The starting design is an antibody Fv that sits against the helices of a phage protein from Enterobacterales, with its heavy chain making most of the contacts. Every structure here is predicted, and every change in binding is computed from those structures rather than measured.

Target: MMNNTKLKESACDELIYATSILNIIINDNVMPSDNMFNAIESAVANIERAKENVSSINTDKSPKPIGKIKISDNDTIETAVGCILNTLETAINLKVAEESGHIKNYDIQITNLIQSAKLNLETVYEKVSFTEA

Starting design: VH: EVQLVQSGAEVKKPGASVKVSCKASGYPFTFYTMHWVRQAPGQGLEWIGYIVPTFGRATYRRKFQGRVTMTADTSTSTVYMELSSLRSEDTAVYYCARLRFPGRRDDKGDYWGQGTLVTVSS VL: DVQVTQSPSSLSASVGDRVTITCRSSQSLSDDDGDNGLSWYLHKPGKAPQLLIYEASNRASGVPDRFSGSGSGTDFTLTISSLQPEDFATYYCQQRFNGIYTFGQGTKVEIK

The two are predicted to dock like this:
Amino acid sequence: MMNNTKLKESACDELIYATSILNIIINDNVMPSDNMFNAIESAVANIERAKENVSSINTDKSPKPIGKIKISDNDTIETAVGCILNTLETAINLKVAEESGHIKNYDIQITNLIQSAKLNLETVYEKVSFTEA
Amino acid sequence: EVQLVQSGAEVKKPGASVKVSCKASGYPFTFYTMHWVRQAPGQGLEWIGYIVPTFGRATYRRKFQGRVTMTADTSTSTVYMELSSLRSEDTAVYYCARLRFPGRRDDKGDYWGQGTLVTVSS
Amino acid sequence: DVQVTQSPSSLSASVGDRVTITCRSSQSLSDDDGDNGLSWYLHKPGKAPQLLIYEASNRASGVPDRFSGSGSGTDFTLTISSLQPEDFATYYCQQRFNGIYTFGQGTKVEIK
């Protein structure tokens, strides 16, 4: 079992990877759809591992003072991660629909969703990097 | 393959600022953190801090807080360290380094720049 | 910030000698966070530092097996089992704790 410091640092590292991947997608005007799907799937895997590492940070070794609860910091991170994952799923679903011919000219909407996920990842990174181990 | 190439030597007067650059090549720049370490003449290695280029976020040793600023330009794969209010004890060789990162990442090792001599003298 | 103290500050030894350098941390690296966040570096004048040992006991790529690291908690040791002429250098331990990196003051190894 990784200690809290390793869990925090591993989570930060996963967020660096995910954000870098999304930035590559945003800046590549000619990325083939299969590469885009694989890149988003990889970023999602990074984000899920970051979430798992943060949720595994064990506060039982540091008993909480009466009247102070650190649960809200982790809950805020988990909520933000959930929003990011839903945003990326929406981007994937739009891209699939565009390739299937159900919709057309959604490149801007897909890019905006990925950019929104990237901005939210920056916020999550800030919160995780300030989490006490 | 990985290379960190730093800017040239600097001579400064007390109270001035210096900005040292470190250009990275041979790896996906935004995926890694960059550290700065210095060595004053006759002294040991001293860690200054690191920057995360992806987020533009830096962490500094307390002693340098308020005098050091680290930035990154992802379009040129370059990090910068600026040290202000220079004193004679800031005379040192300054290194950028991509240090091995523990945990889940398979880092292939440390990579260090060639060093930049900064001399602070009246 | 965590303090890291090396000893000795310098030593002289002959080729073939067993050399031991110790590093003491003001914080337990094993008990508090359990990751043994201690590394050993070799540094020669005019060259960049070279990683020898990471996480207390793991040799970095290309490092000869005469270099070994051990220890846990607050006390760590670098051992050179049979000193070679190329091992003349200054050796540093480096602690990593809560995202802060701290080098020891260094140990200069001179061959006589």
């Amino acid at each position: 079992m990784m200690n809290n410091t390793k869990l925090k640092e591993s989570a930060c590292d996963e967020l660096i990877y995910a954000t870098s991947i999304l930035n590559i997608i945003i800046n590549d005007n000619v990325m083939p759809s299969d590469n885009m799907f694989n890149a988003i799937e990889s970023a999602v895997a990074n984000i899920e591992r970051a979430k798992e590492n943060v949720s595994s940070i064990n506060t039982d070794k540091s008993p909480k003072p009466i009247g102070k609860i650190k649960i809200s910091d982790n809950d805020t991170i988990e909520t933000a991660v959930g929003c990011i994952l839903n945003t990326l799923e929406t981007a994937i679903n739009l891209k699939v629909a565009e390739e299937s011919g159900h919709i057309k000219n959604y490149d801007i909407q897909i890019t905006n969703l990925i950019q929104s996920a990237k901005l939210n990842l920056e916020t999550v990174y800030e919160k995780v990097s300030f989490t006490e181990a | 393959e990985v290379q960190l190439v730093q800017s040239g030597a600097e001579v400064k007067k007390p109270g001035a600022s210096v900005k040292v650059s470190c250009k990275a090549s041979g790896y996906p720049f935004t995926f890694y953190t960059m550290h700065w370490v210095r060595q004053a003449p006759g002294q040991g290695l001293e860690w200054i801090g690191y920057i995360v280029p992806t987020f533009g976020r830096a962490t500094y040793r307390r002693k340098f807080q308020g005098r050091v600023t680290m930035t990154a330009d992802t379009s040129t794969s370059t990090v910068y360290m600026e040290l202000s209010s220079l004193r004679s004890e800031d005379t040192a060789v300054y290194y950028c380094a991509r240090l091995r990162f523990p945990g889940r990442r398979d880092d292939k090792g440390d990579y260090w720049g060639q060093g930049t001599l900064v001399t602070v003298s009246s | 910030d965590v303090q890291v103290t090396q000893s000795p500050s310098s030593l002289s030894a002959s080729v073939g000698d067993r050399v031991t350098i110790t590093c003491r941390s003001s914080q337990s690296l094993s008990d508090d966070d359990g990751d043994n966040g201690l590394s050993w570096y070799l540094h020669k004048p005019g060259k960049a530092p070279q990683l020898l040992i990471y996480e207390a006991s793991n040799r970095a790529s290309g490092v000869p097996d005469r270099f070994s690291g051990s220890g846990s908690g607050t006390d760590f040791t670098l051992t050179i089992s049979s000193l070679q002429p190329e091992d003349f250098a200054t050796y540093y331990c480096q602690q990593r704790f809560n995202g802060i990196y701290t080098f020891g003051q260094g140990t200069k190894v001179e061959i006589k």

Numbering is sequential along each chain. Heavy F31, V52, F55 and F101 pack against the target, while heavy T30 and T54 hydrogen-bond to target S20. Salt bridges join heavy R57 to target E126 and light R96 to target E9. Each round mutates the baseline, the best design so far.

## Round 1: heavy F55->H

Heavy F55, in CDR-H2, nestles among target L15, I16, T19, E122 and Y125. With histidine, predicted binding is much weaker. No reliable pose emerges, but the smaller, more polar ring probably suits this largely hydrophobic patch poorly.

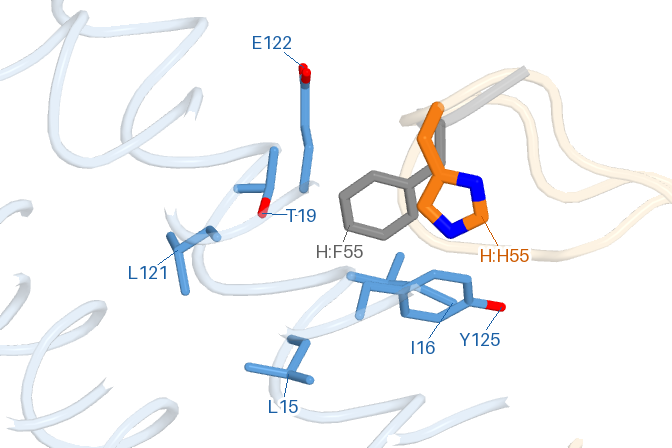
Heavy F55->H overlaid on the baseline pose, with the old side chain gray, the new one orange, and target residues including L15, I16 and Y125 blue. Only one of the repeated predictions is pictured each time, with dashes for its possible hydrogen bonds; a bond that most other predictions lack is treated as absent in the text.

## Round 2: heavy R104->N

Heavy R104, in CDR-H3, has no consistent target contact in the starting design. The calculation strongly disfavors asparagine and cannot place the antibody confidently. Losing the positive charge may matter, though the starting contacts do not explain the result.

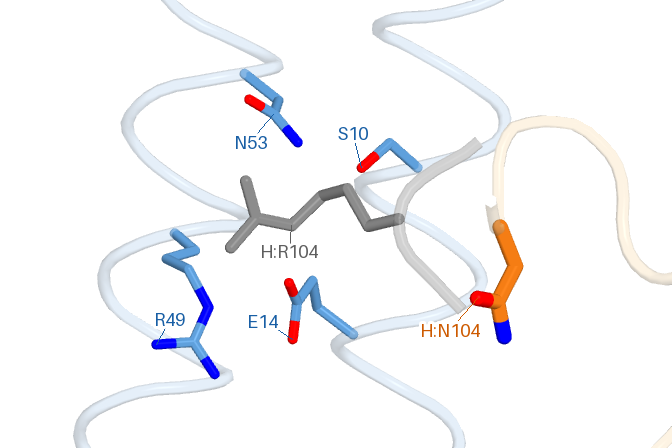
Heavy R104->N overlaid on the baseline pose, with target S10, E14, R49 and N53.

## Round 3: light D35->Y

Light D35, in CDR-L1, only grazes target K6. Tyrosine makes predicted binding far weaker and leaves the pose uncertain. A small acid is plausibly a better neighbor for that lysine than a bulky neutral ring.

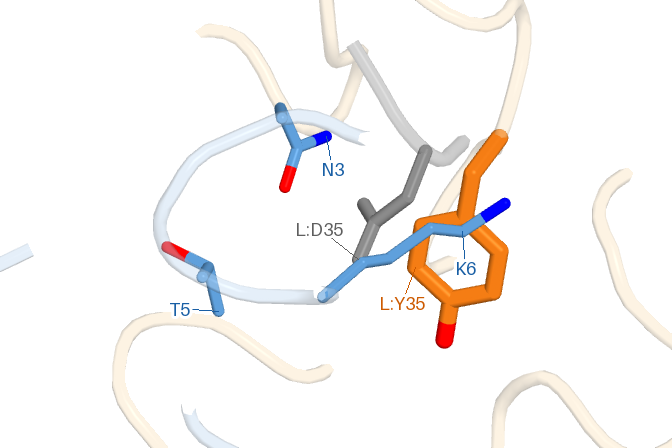
Light D35->Y overlaid on the baseline pose, with target N3, T5 and K6.

## Round 4: light N98->D

Light N98, in CDR-L3, hydrogen-bonds to target T5. Aspartate is favored by the calculation and joins the baseline.

Light D98 rests against target T5 without that hydrogen bond, while light D35 gains a salt bridge to target K6. The benefit may therefore be indirect, with a more negative light chain settling better around the lysine.

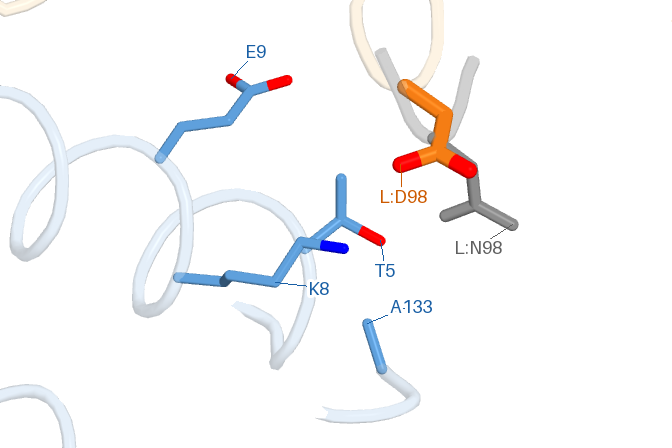
Light N98->D with target T5, K8 and E9.

## Round 5: light D35->Y

The same mutation as in round 3 now meets a light D35 that is salt-bridged to target K6. It is again heavily disfavored, with no dependable pose. Tyrosine cannot supply the negative half of that pair, which likely contributes.

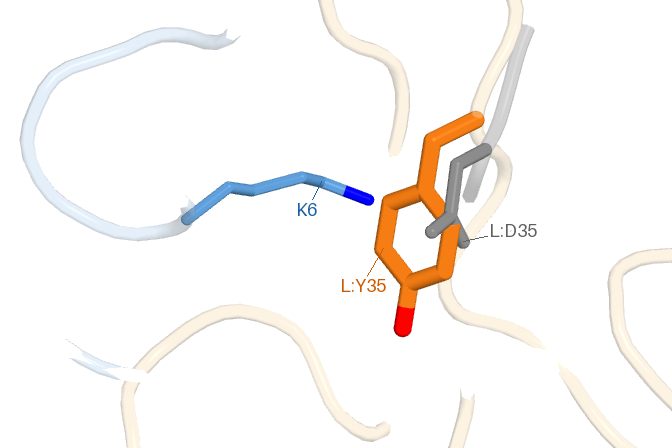
Light D35->Y overlaid on the baseline pose, with target K6.

## Round 6: heavy F31->L

Heavy F31, in CDR-H1, lies across target Y17, S20, I21 and I24. Predicted binding drops sharply with leucine, and the placement becomes uncertain. Leucine is also hydrophobic, so this stretch of helix seems to need the broad, flat surface of the ring.

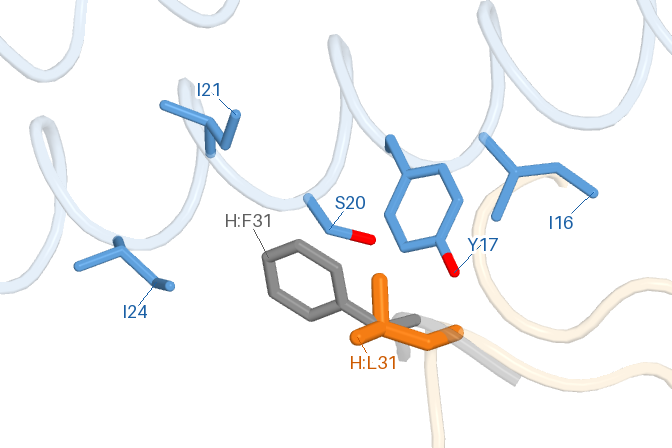
Heavy F31->L with target Y17, S20, I21 and I24.

## Round 7: light R96->Y

Light R96, in CDR-L3, pairs with target E9 but also sits near the positive target K6. Tyrosine is strongly disfavored by the calculation, which settles on no clear pose. The salt bridge is apparently worth more than any relief from repulsion.

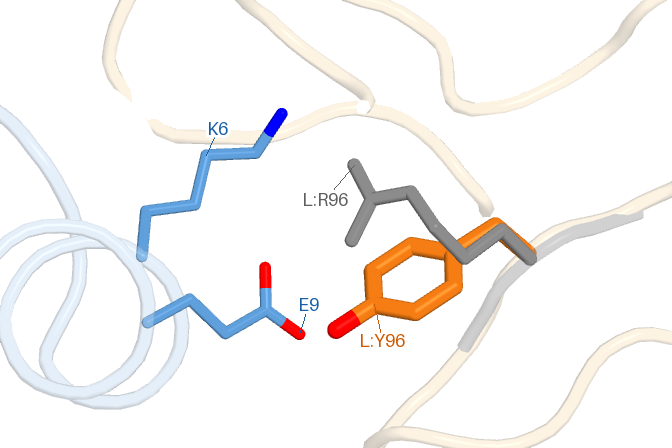
Light R96->Y overlaid on the baseline pose, with target K6 and E9.

## Round 8: heavy R57->Y

Heavy R57, in CDR-H2, leans on target Y125 and forms a salt bridge with target E126. The tyrosine variant has far weaker predicted binding and no trustworthy pose. A ring could offer packing, so the missing charge is the likelier problem.

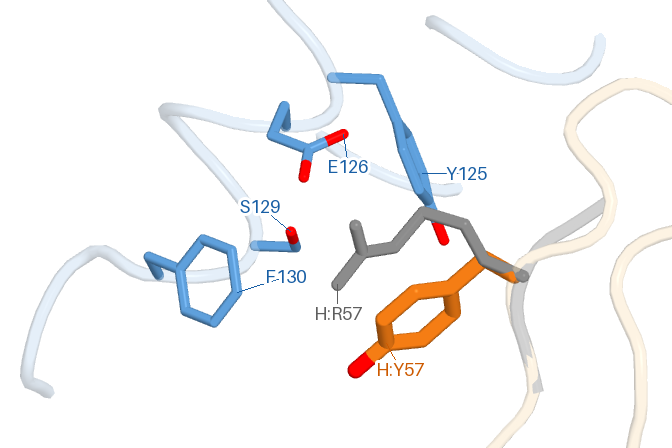
Heavy R57->Y overlaid on the baseline pose, with target Y125 and E126.

## Round 9: heavy R104->K

In the current baseline, heavy R104 forms a salt bridge with target D13 and packs against target Y17. The calculation disfavors lysine by a wide margin.

The pose shifts, leaving heavy K104 just brushing target M2. Light E55 replaces light D35 as a partner for target K6, and light D98 leaves target T5. Charge alone seems insufficient: arginine's longer reach and flat guanidinium group may let it hold both the acid and the ring.

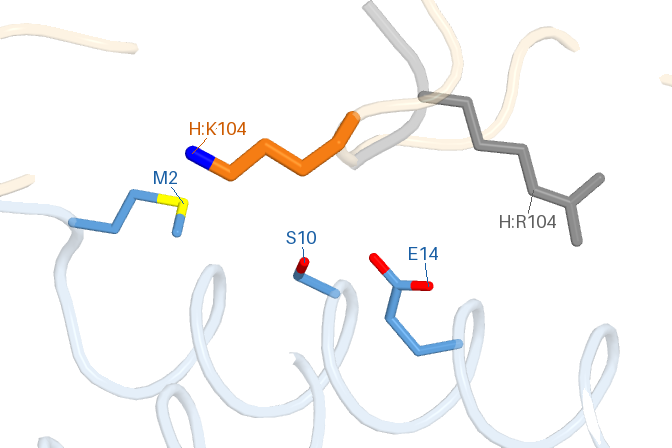
Heavy R104->K with the old binder overlaid on the new pose, showing target M2, S10 and E14.

## Round 10: heavy R104->A

This mutation puts alanine in place of the arginine that touches target D13 and Y17. Predicted binding is much weaker, and the pose is unresolved. A methyl group presumably replaces neither contact. Together with asparagine and lysine, this points to a specific preference for arginine.

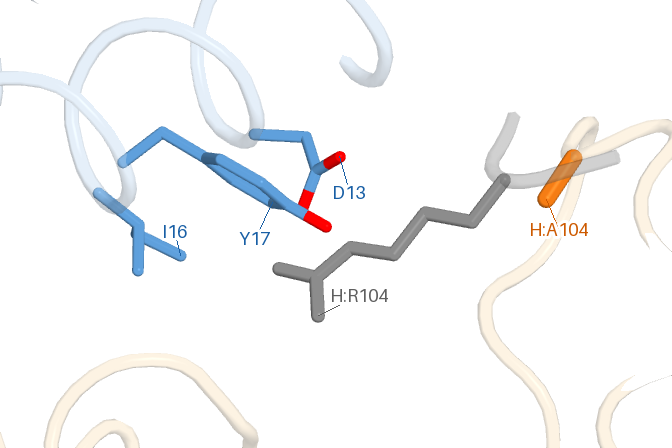
Heavy R104->A overlaid on the baseline pose, with target D13, I16 and Y17.

## Round 11: heavy T33->R

Heavy T33, in CDR-H1, makes no lasting contact with the target. Arginine gives stronger predicted binding and is carried forward.

Heavy R33 forms a salt bridge with target D13, the acid that heavy R104 already engages. The long, positive side chain probably helps by spanning a gap that threonine cannot, without giving up an existing contact.

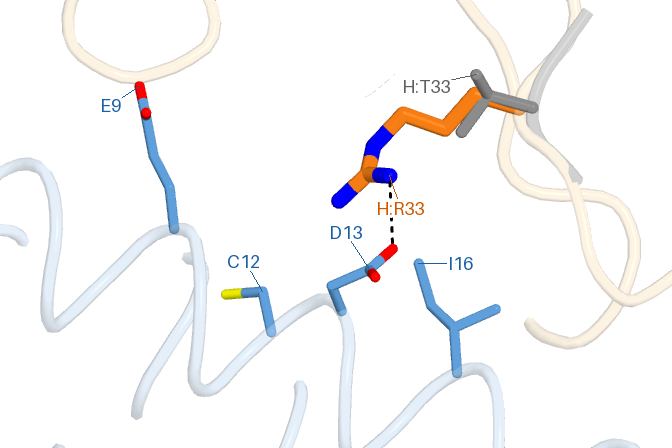
Heavy T33->R with target E9, C12, D13 and I16.

## Round 12: heavy F55->Y

Tyrosine adds a hydroxyl to the ring packed among target L15, I16, T19, E122 and Y125. The calculation disfavors it.

Heavy Y55 keeps those neighbors and hydrogen-bonds to target T19 and the backbone of target L15, while light D98 gains a hydrogen bond to target T5. These bonds may not repay the cost of stripping water from the hydroxyl. As with histidine, a more polar ring fares worse here.

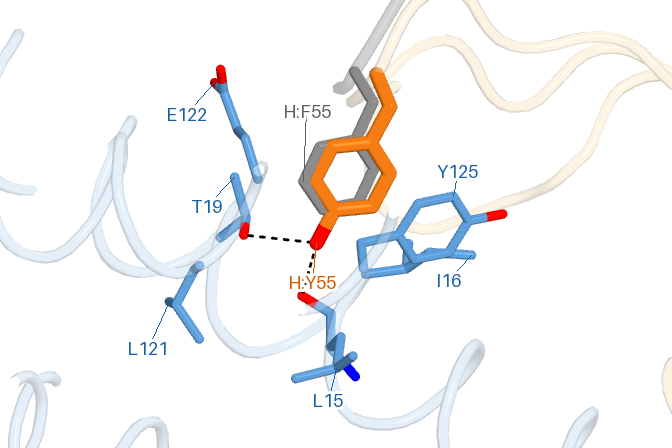
Heavy F55->Y with target L15, I16, T19, E122 and Y125.

## Round 13: heavy T54->I

Heavy T54, in CDR-H2, touches target T19 and hydrogen-bonds to target S20. Predicted binding is stronger with isoleucine, which enters the baseline.

Heavy I54 packs against target I16, T19, S20 and N23. This wider nonpolar contact appears to outweigh both the lost hydrogen bond and a lost contact between heavy F101 and target E9.

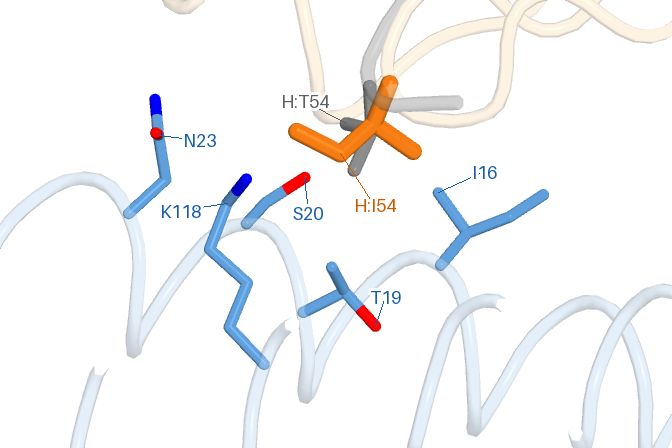
Heavy T54->I with target I16, T19, S20 and N23.

## Round 14: heavy I54->Q

Glutamine replaces the isoleucine lying against target I16, T19, S20 and N23. Predicted binding weakens.

Heavy Q54 behaves much like threonine, touching target T19 and hydrogen-bonding to target S20, and heavy F101 regains target E9. Packing again seems more valuable here than a polar contact.

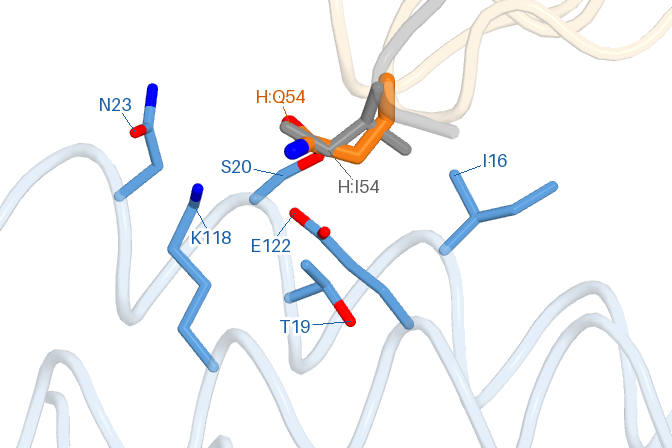
Heavy I54->Q with target I16, T19, S20 and N23.

## Round 15: heavy I54->Y

Tyrosine takes the place of the same isoleucine, beside target I16, T19, S20 and N23. It is disfavored by the calculation.

Heavy Y54 keeps the latter three contacts and hydrogen-bonds to target E122, but misses target I16. Although hydrogen bonds also appear elsewhere, heavy F55 loses target L15 and heavy R57 loses target Y125. The large ring may disturb how the whole loop packs.

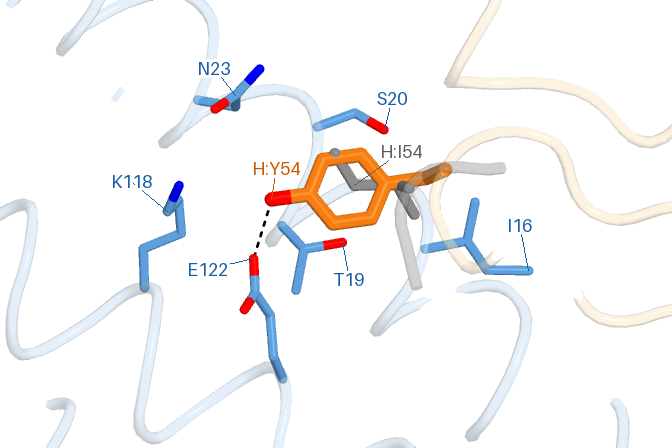
Heavy I54->Y with target I16, T19, S20, N23 and E122.

## The resulting design

The best design combines light N98->D with heavy T33->R/T54->I. Its predicted binding is much stronger than that of the start, and its interface is modelled with confidence.

Final design: VH: EVQLVQSGAEVKKPGASVKVSCKASGYPFTFYRMHWVRQAPGQGLEWIGYIVPIFGRATYRRKFQGRVTMTADTSTSTVYMELSSLRSEDTAVYYCARLRFPGRRDDKGDYWGQGTLVTVSS VL: DVQVTQSPSSLSASVGDRVTITCRSSQSLSDDDGDNGLSWYLHKPGKAPQLLIYEASNRASGVPDRFSGSGSGTDFTLTISSLQPEDFATYYCQQRFDGIYTFGQGTKVEIK

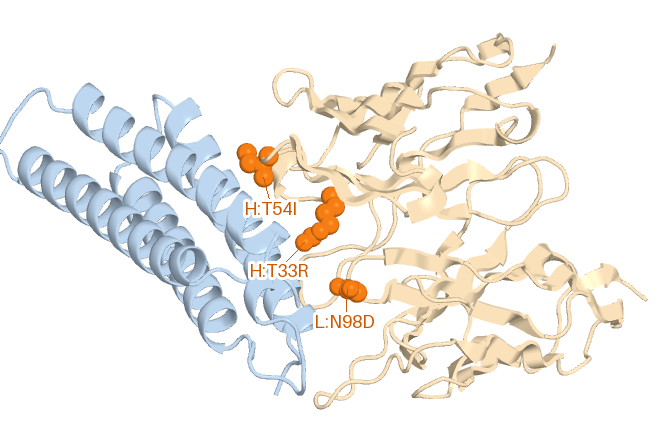
The whole final complex, with the target pale blue, the binder pale orange, and side chains that differ from the start as orange spheres.

## What this target wants

The predictions favor a hydrophobic core of phenylalanines at heavy 31 and 55, with a branched, nonpolar isoleucine at heavy 54. Around it, they favor arginines facing the target's acids: heavy 33 and 104 at target D13, heavy 57 at target E126, and light 96 at target E9. Target K6 is met by acids, light D31, D33 and D35, of which only D35 is tested here. Aspartate is also preferred to asparagine at light 98.

The calculations argue against shrinking heavy F31 to leucine, putting more polar side chains at heavy 54 or 55, and trading salt bridges for tyrosines. At heavy 104, even lysine is a poor substitute. In the CDR-H2 patch especially, they favor close nonpolar packing over extra hydrogen bonds.